Designing an antibody Fv against SRP9

The target is the signal recognition particle 9 kDa protein (SRP9) from Culicomorpha, part of the particle that directs new secretory proteins to the endoplasmic reticulum.

Target sequence: MVFAKSWEDFEIAAENMYIANPCQCRFTMKYTHQKNQVVLKLTDNVKCVQFKTEVLSDLKRIEKFSGNLMWLMASKE

Starting Fv: VH: QVQLQESGAELVRPGASVKLSCKASGYTSTGAHINWVKQRPGQGLEWIGNILPVLDDINYNQKFKDKATLTVDKSSNTAYIQLSSPTSEDSAVYYCTRGTLYRQYWGQGTTLTVSA VL: DIQLTQSPALMSASPGEKVTMTCSASSSVSYMYWYQQKPRSSPKPWIYLTSNLASGVPARFSGSGSGTSYSLTISSMEAEDAATYYCQQVSGGIVTFGGGTKLELK

Predicted structure:
Amino acid sequence: MVFAKSWEDFEIAAENMYIANPCQCRFTMKYTHQKNQVVLKLTDNVKCVQFKTEVLSDLKRIEKFSGNLMWLMASKE
Amino acid sequence: QVQLQESGAELVRPGASVKLSCKASGYTSTGAHINWVKQRPGQGLEWIGNILPVLDDINYNQKFKDKATLTVDKSSNTAYIQLSSPTSEDSAVYYCTRGTLYRQYWGQGTTLTVSA
Amino acid sequence: DIQLTQSPALMSASPGEKVTMTCSASSSVSYMYWYQQKPRSSPKPWIYLTSNLASGVPARFSGSGSGTSYSLTISSMEAEDAATYYCQQVSGGIVTFGGGTKLELK
């Protein structure tokens, strides 16, 4: 279980993990109100990459990425 | 602009271990798979394996599991493939690739010749 | 591992002709990728995620398919399209390539 050090590392790793194993990948996003923190996670049941941020300016690119990834995942099912 | 610079052509004797390199410039992310692909003269493409540097995760094609060793030096942004006990069957062009879902880059290829 | 069979292995087309080549998978795959390769050059990404053109790829190219059957189509052949085309998939972290279709200018 690894927290990516940057958004770019997480975004690229999540995309690469997804295309390598689309049927096994699960994506989650969790918001903790008290910490004002968002944690994103992608796992293929063996490996996991995570990103966490308390920076509000990240929310726009996180939302766009998350929407695109979820669309890809839903269209496969 | 992202470029993958592979090491120069190699001529080796059978059995002499060889290590090929692939250096990325204009790219700093550890999130992309680094793939190695083999192409023998006049033949198609064979995937050897990859490494995902952010997770230190390595996957091999079973055919190459005892032939190839993949490593990465994250500080120099350089990936390596080491071929053990080379034979004439290992004579080929070796490509490295990196990229994202939307944009993939290929190196120029390294020609390895294993003498008879 | 999933085997990819490309058909035909060799084909010719005159300028302006429609070209279609296929890639069949031994079991269902999620996405197909296509590469163009010319002599003495590395493969170039051509189509990703089944139907999206890579940067710089002319609009006359298209990709389609699902499950076990995928295709690359050129709506009107150009001389510069003569090349070998490879399909590729990833399943369970394992990458496989098709054997290639060599497209020649007639």

The site is mostly helical, running from D9 past I12, E15, N16, Y18 and I19 to P22, with K47 and K76 alongside. Binder residues are marked HC for heavy chain or LC for light chain, numbered sequentially along each chain; unmarked residues belong to the target. All structures and outcomes here are computed predictions, not measurements. Each mutant is compared with the parent sequence, the best design so far.

Problem 1. What happens to predicted affinity with S to F at HC position 29, S to A at LC position 30 and Y to D at LC position 31?

Solution. It falls sharply, and the parent sequence stays. In the parent, HC S29 hydrogen-bonds to D9, LC S30 and LC Y31 rest against P22 and K76, and the tyrosine hydrogen-bonds to Y18. The mutant cannot be placed reliably, and no single mutation can be blamed.

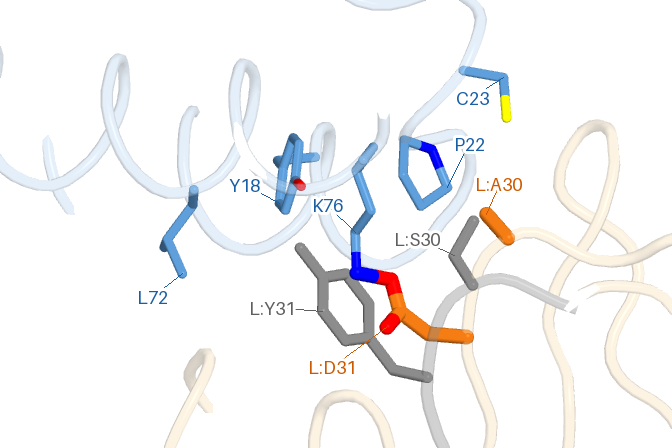
LC Y31 to D and LC S30 to A near Y18, P22 and K76, with old side chains gray, new ones orange and target residues blue. Throughout, dashed lines are the polar contacts of just the one model drawn; the text counts only contacts that most of the models share.

Problem 2. Are G to N at HC position 99, Y to L at LC position 31 and G to I at LC position 93 likely to make the binder stickier?

Solution. No, it is predicted to be far less sticky, and is dropped. The parent's HC G99 and LC G93 make backbone hydrogen bonds to N16 and A20, respectively. Larger residues may crowd these, and leucine lacks the hydroxyl for Y18, but no dependable pose shows which matters.

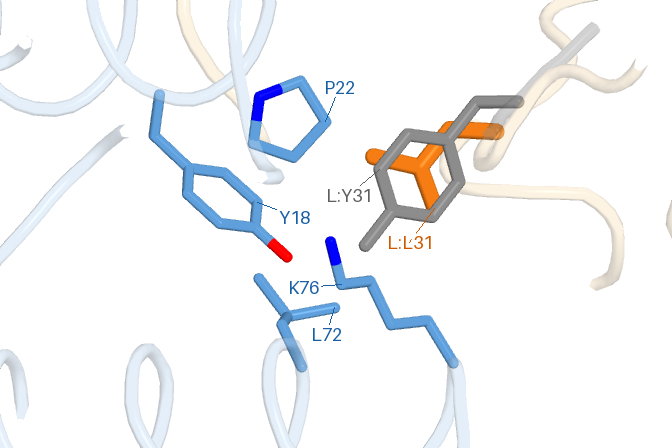
LC Y31 to L near Y18, P22 and K76.

Problem 3. Does H to G at HC position 33 make the association less stable?

Solution. No, it is predicted to be more stable, and this becomes the parent sequence. This CDR-H1 position gives up hydrogen bonds to N16 and only grazes I12, while HC T30 and HC G31 lose their bonds to D9 and A13. In exchange, HC A32 meets I12, HC L52 meets N16 and HC V54 meets D9. Removing the ring may let the loops settle more comfortably.

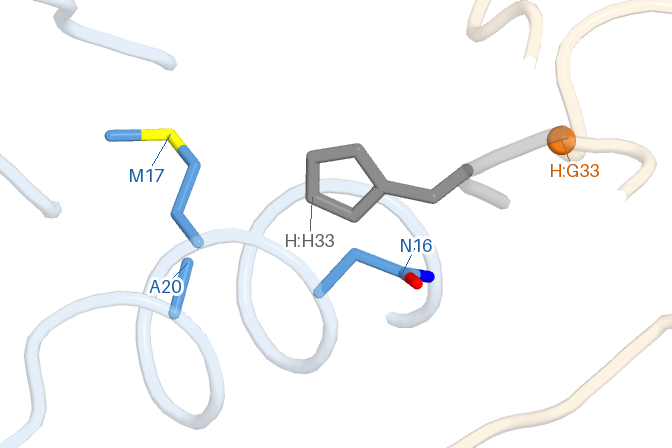
HC H33 to G near N16, M17 and A20.

Problem 4. True or false: with T to A at HC position 100 and S to L at LC position 91, mutant and parent bind about equally?

Solution. False; predicted binding is worse, so neither is kept. Alanine lies against E15 and N16 where threonine brushed I12 and E15, and LC position 91 still only skims A20. HC R98 gains I12, but HC Y102 loses L72, a possible cost.

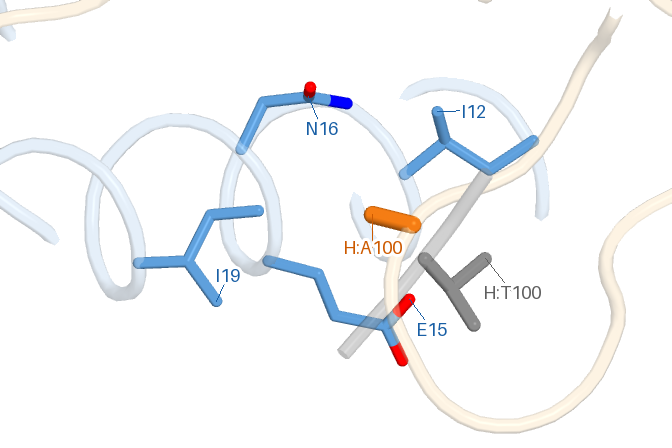
HC T100 to A near I12, E15 and N16.

Problem 5. What do Y to M at LC positions 31 and 33 and G to Y at LC position 92 do to the strength of the complex?

Solution. Nothing notable is predicted, and the parent stays. The pose shifts: LC position 31 trades the Y18 patch for W71, LC position 33 leaves I19, and the backbone bond of LC position 92 moves from A20 to I19. New contacts, including a salt bridge from HC R98 to E8, may offset the losses.

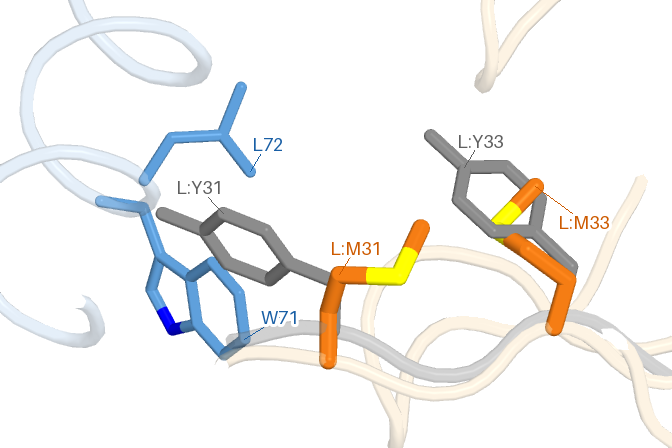
LC Y31 and LC Y33 to M near W71 and L72, with the old binder laid onto the new pose.

Problem 6. Is binding diminished by A to Q at HC position 32?

Solution. Yes, predicted binding is diminished, and the parent stays. Glutamine keeps alanine's contact with I12, but HC L101 loses its backbone bond to E15, and HC Y102 and LC L49 leave L72. In this background, the longer side chain may nudge other loops away.

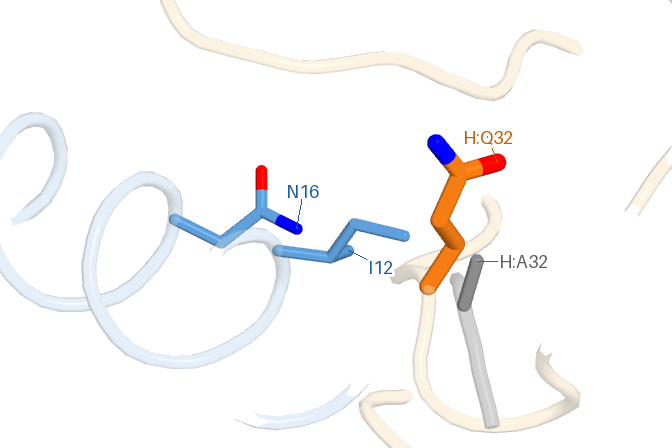
HC A32 to Q near I12 and N16.

Problem 7. What does Y to H at HC position 102 do to affinity?

Solution. It lowers predicted affinity and is dropped. This CDR-H3 tyrosine spans E15 and L72, whereas histidine only brushes E11 and E15. HC T100 gains contacts, but HC L101 loses Y18. The smaller, more polar ring seems a poorer match for hydrophobic L72.

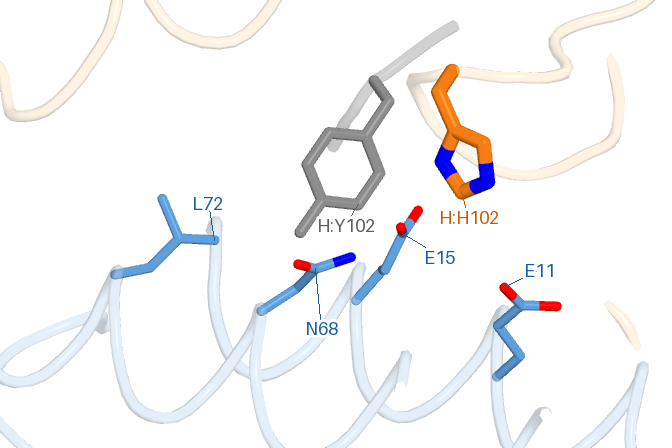
HC Y102 to H near E11, E15 and L72.

Problem 8. Is Y to T at LC position 31 likely to make the binder stickier?

Solution. No, it is predicted to be much less sticky, and is discarded. This CDR-L1 tyrosine hydrogen-bonds to Y18 and covers Y18, I19, P22 and K76. The mutant has no reliable pose; threonine is probably too short to span that patch.

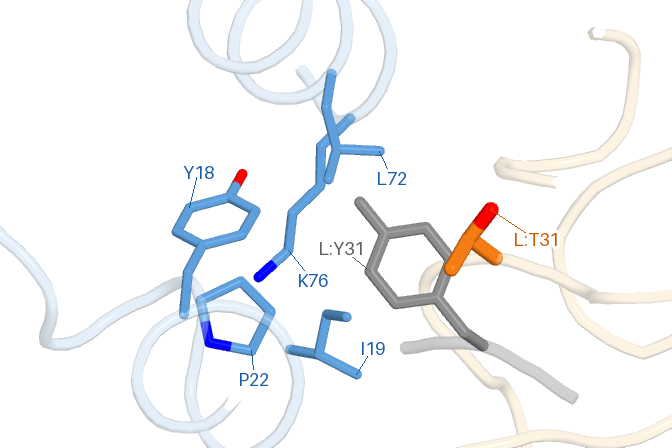
LC Y31 to T near Y18, I19, P22 and K76.

Problem 9. Do A to Q at HC position 32, P to T at HC position 53 and G to S at LC position 93 destabilize the association?

Solution. No, modelled stability rises, and all three enter the parent sequence. HC position 32 loses steady contact with I12, HC position 53 has none before or after, and LC position 93 still grazes A20. These contacts do not explain the gain. Since the glutamine alone is unfavorable, one or both companions appear to matter.

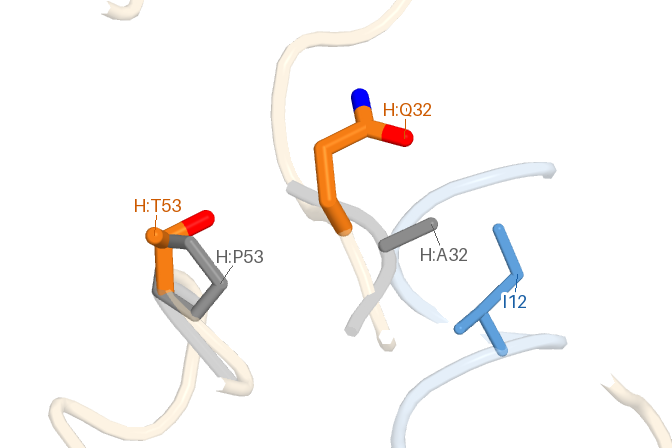
HC A32 to Q and HC P53 to T, shown with I12.

Problem 10. True or false: T to K at HC position 28, L to S at HC position 55 and G to W at LC position 92 leave binding about equal?

Solution. False; predicted binding is far worse, and the parent stays. Tryptophan keeps the backbone bond to A20 and adds contact with N21. However, HC position 28 loses its backbone bond to E8, HC position 55 loses A13 and M17, and LC L49 leaves L72. Together these losses plausibly outweigh the gain.

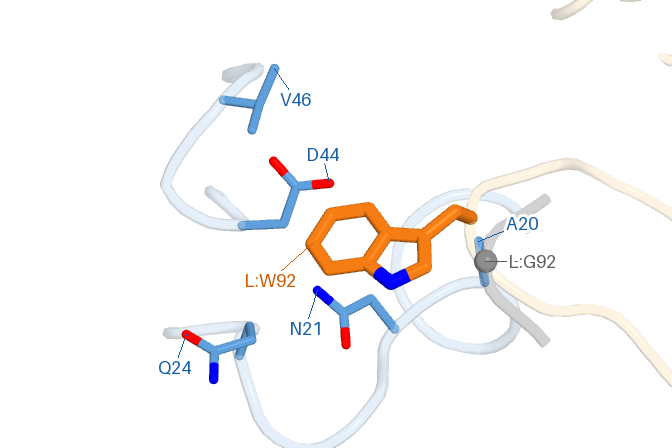
LC G92 to W near A20 and N21.

Problem 11. What does V to I at LC position 90 do to the strength of the complex?

Solution. Little change is predicted, so valine stays. Valine in CDR-L3 touches I19 and A20, while isoleucine retains I19. Either branched hydrophobic side chain seems adequate.

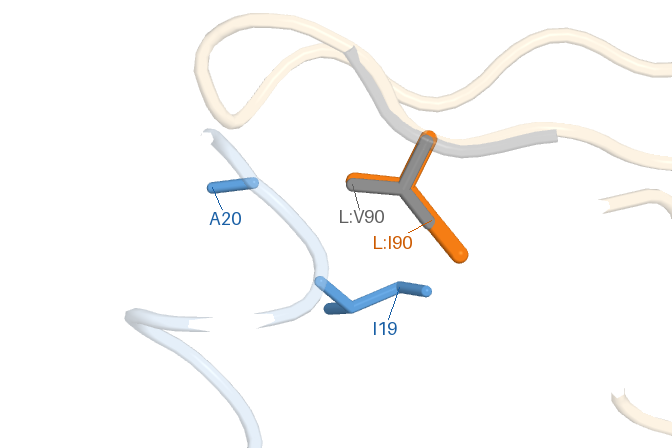
LC V90 to I near I19 and A20.

Problem 12. Is binding diminished by L to R at HC position 101?

Solution. Yes, predicted binding is greatly diminished, so leucine stays. Arginine retains E15 and I19, reaches L72 and adds a salt bridge to E15, but loses Y18. HC Y102 also leaves L72, and LC Y31 leaves I19. The salt bridge probably cannot repay placing a charge in this largely hydrophobic patch.

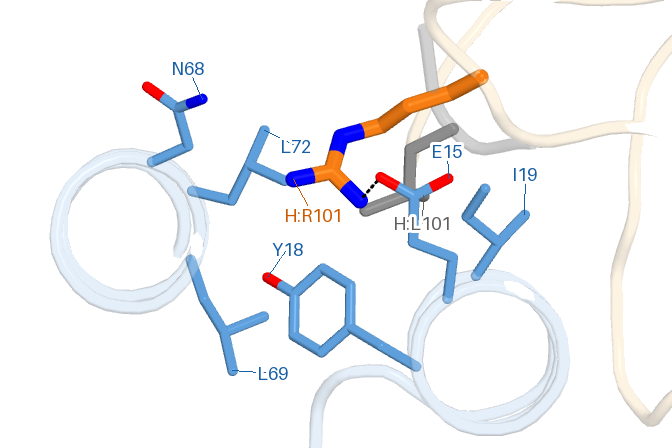
HC L101 to R near E15, Y18, I19 and L72.

Problem 13. What do T to W at HC position 28 and Y to D at LC position 31 do to affinity?

Solution. They lower predicted affinity steeply, and neither is kept. The backbone bond to E8 disappears, and aspartate replaces tyrosine's broad coverage with only a salt bridge to K76. HC V54 also leaves D9 and A13. Losing the ring likely contributes, as Problem 8 suggests.

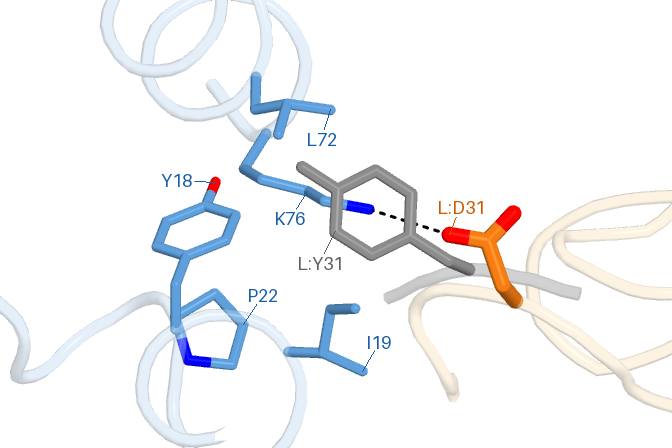
LC Y31 to D near Y18, P22 and K76.

Problem 14. Are L to Q at HC position 52 and G to S at HC position 99 likely to make the binder stickier?

Solution. Yes, it is predicted to be stickier, and becomes the parent sequence. Both old residues only skim N16. Now glutamine in CDR-H2 rests against it, and serine in CDR-H3 makes a backbone hydrogen bond to it. HC Q32 also bonds to N16 and meets A13. Polar surroundings seem to suit the N16 amide, though the mutations are not tested separately.

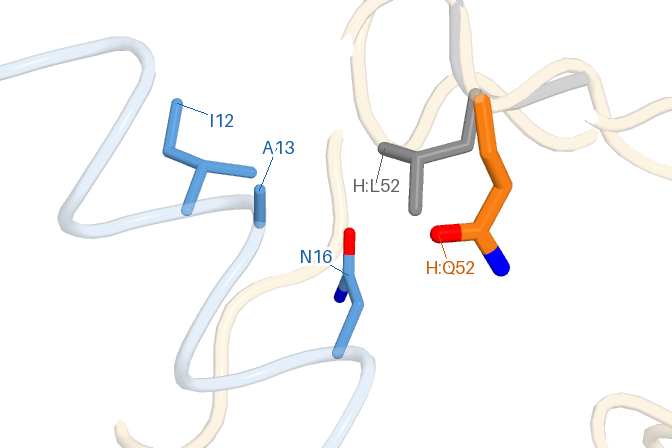
HC L52 to Q near I12, A13 and N16.

Problem 15. Do Y to F at HC position 102 and L to Y at LC position 49 make the association less stable?

Solution. Yes, it is predicted to be far less stable, and the parent stays. Phenylalanine keeps E15 and L72 and adds N68; the new tyrosine keeps L72 and adds Y18. Yet hydrogen bonds vanish from LC Y31 to Y18 and from HC Q32 to N16. The added contacts may displace more valuable ones.

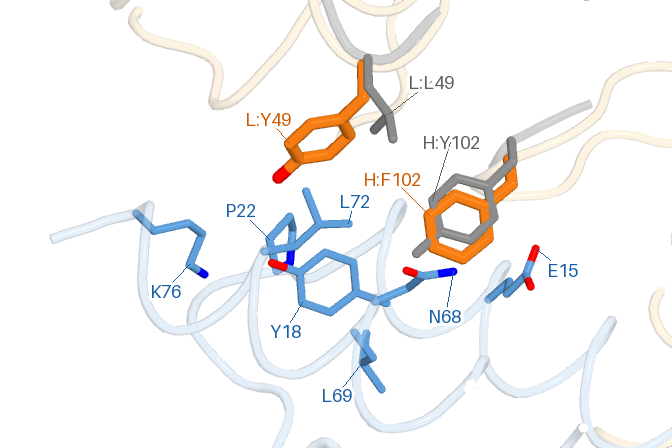
HC Y102 to F and LC L49 to Y near E15, Y18, N68 and L72.

Problem 16. True or false: with R to D at HC position 103, mutant and parent bind about equally?

Solution. True, predicted binding is similar, and the parent stays. Neither residue steadily touches the target, which may explain why reversing the charge is tolerated. New hydrogen bonds from HC L55 to K47 and HC T100 to E15 bring no clear benefit.

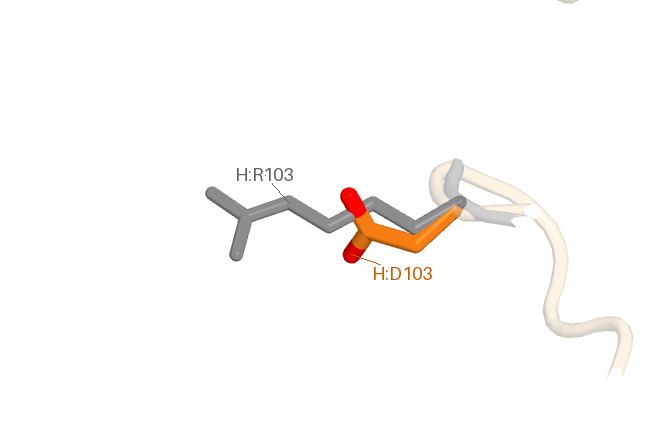
HC R103 to D, with no target residue close enough to draw.

The best design is the mutant from Problem 14, predicted to bind far better than the start. It carries HC Q32, HC G33, HC Q52, HC T53, HC S99 and LC S93.

Final Fv: VH: QVQLQESGAELVRPGASVKLSCKASGYTSTGQGINWVKQRPGQGLEWIGNIQTVLDDINYNQKFKDKATLTVDKSSNTAYIQLSSPTSEDSAVYYCTRSTLYRQYWGQGTTLTVSA VL: DIQLTQSPALMSASPGEKVTMTCSASSSVSYMYWYQQKPRSSPKPWIYLTSNLASGVPARFSGSGSGTSYSLTISSMEAEDAATYYCQQVSGSIVTFGGGTKLELK

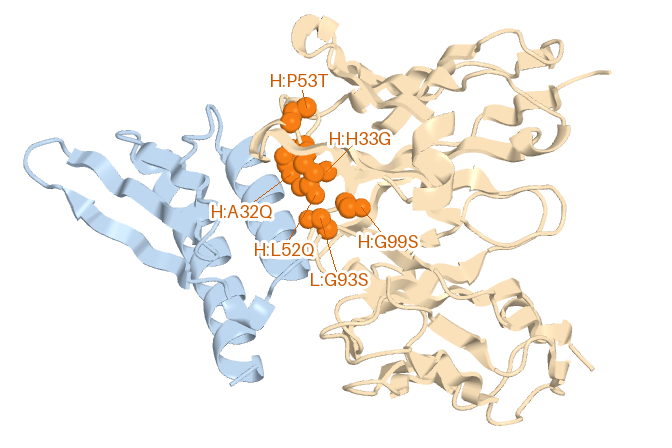
The final complex, with the target pale blue, the binder pale orange and side chains that differ from the start as orange spheres.

For this target, the predictions favor tyrosine at LC position 31 across Y18, I19, P22 and K76, leucine at HC position 101 against E15, Y18 and I19, and tyrosine at HC position 102 reaching L72. Around N16 they favor the polar combination of HC Q32, HC Q52 and HC S99, with glycine over histidine at HC position 33. Support comes from HC T28 at E8, hydrophobic HC V54 and HC L55 around A13, HC D57 at K47, LC L49 at L72 and the LC G92 backbone at A20.

The predictions disfavor shrinking those tyrosines in this pose, trading broad hydrophobic contact for a salt bridge, and adding contacts at the expense of hydrogen bonds to N16 and Y18. They favor HC Q32 only in company with other mutations.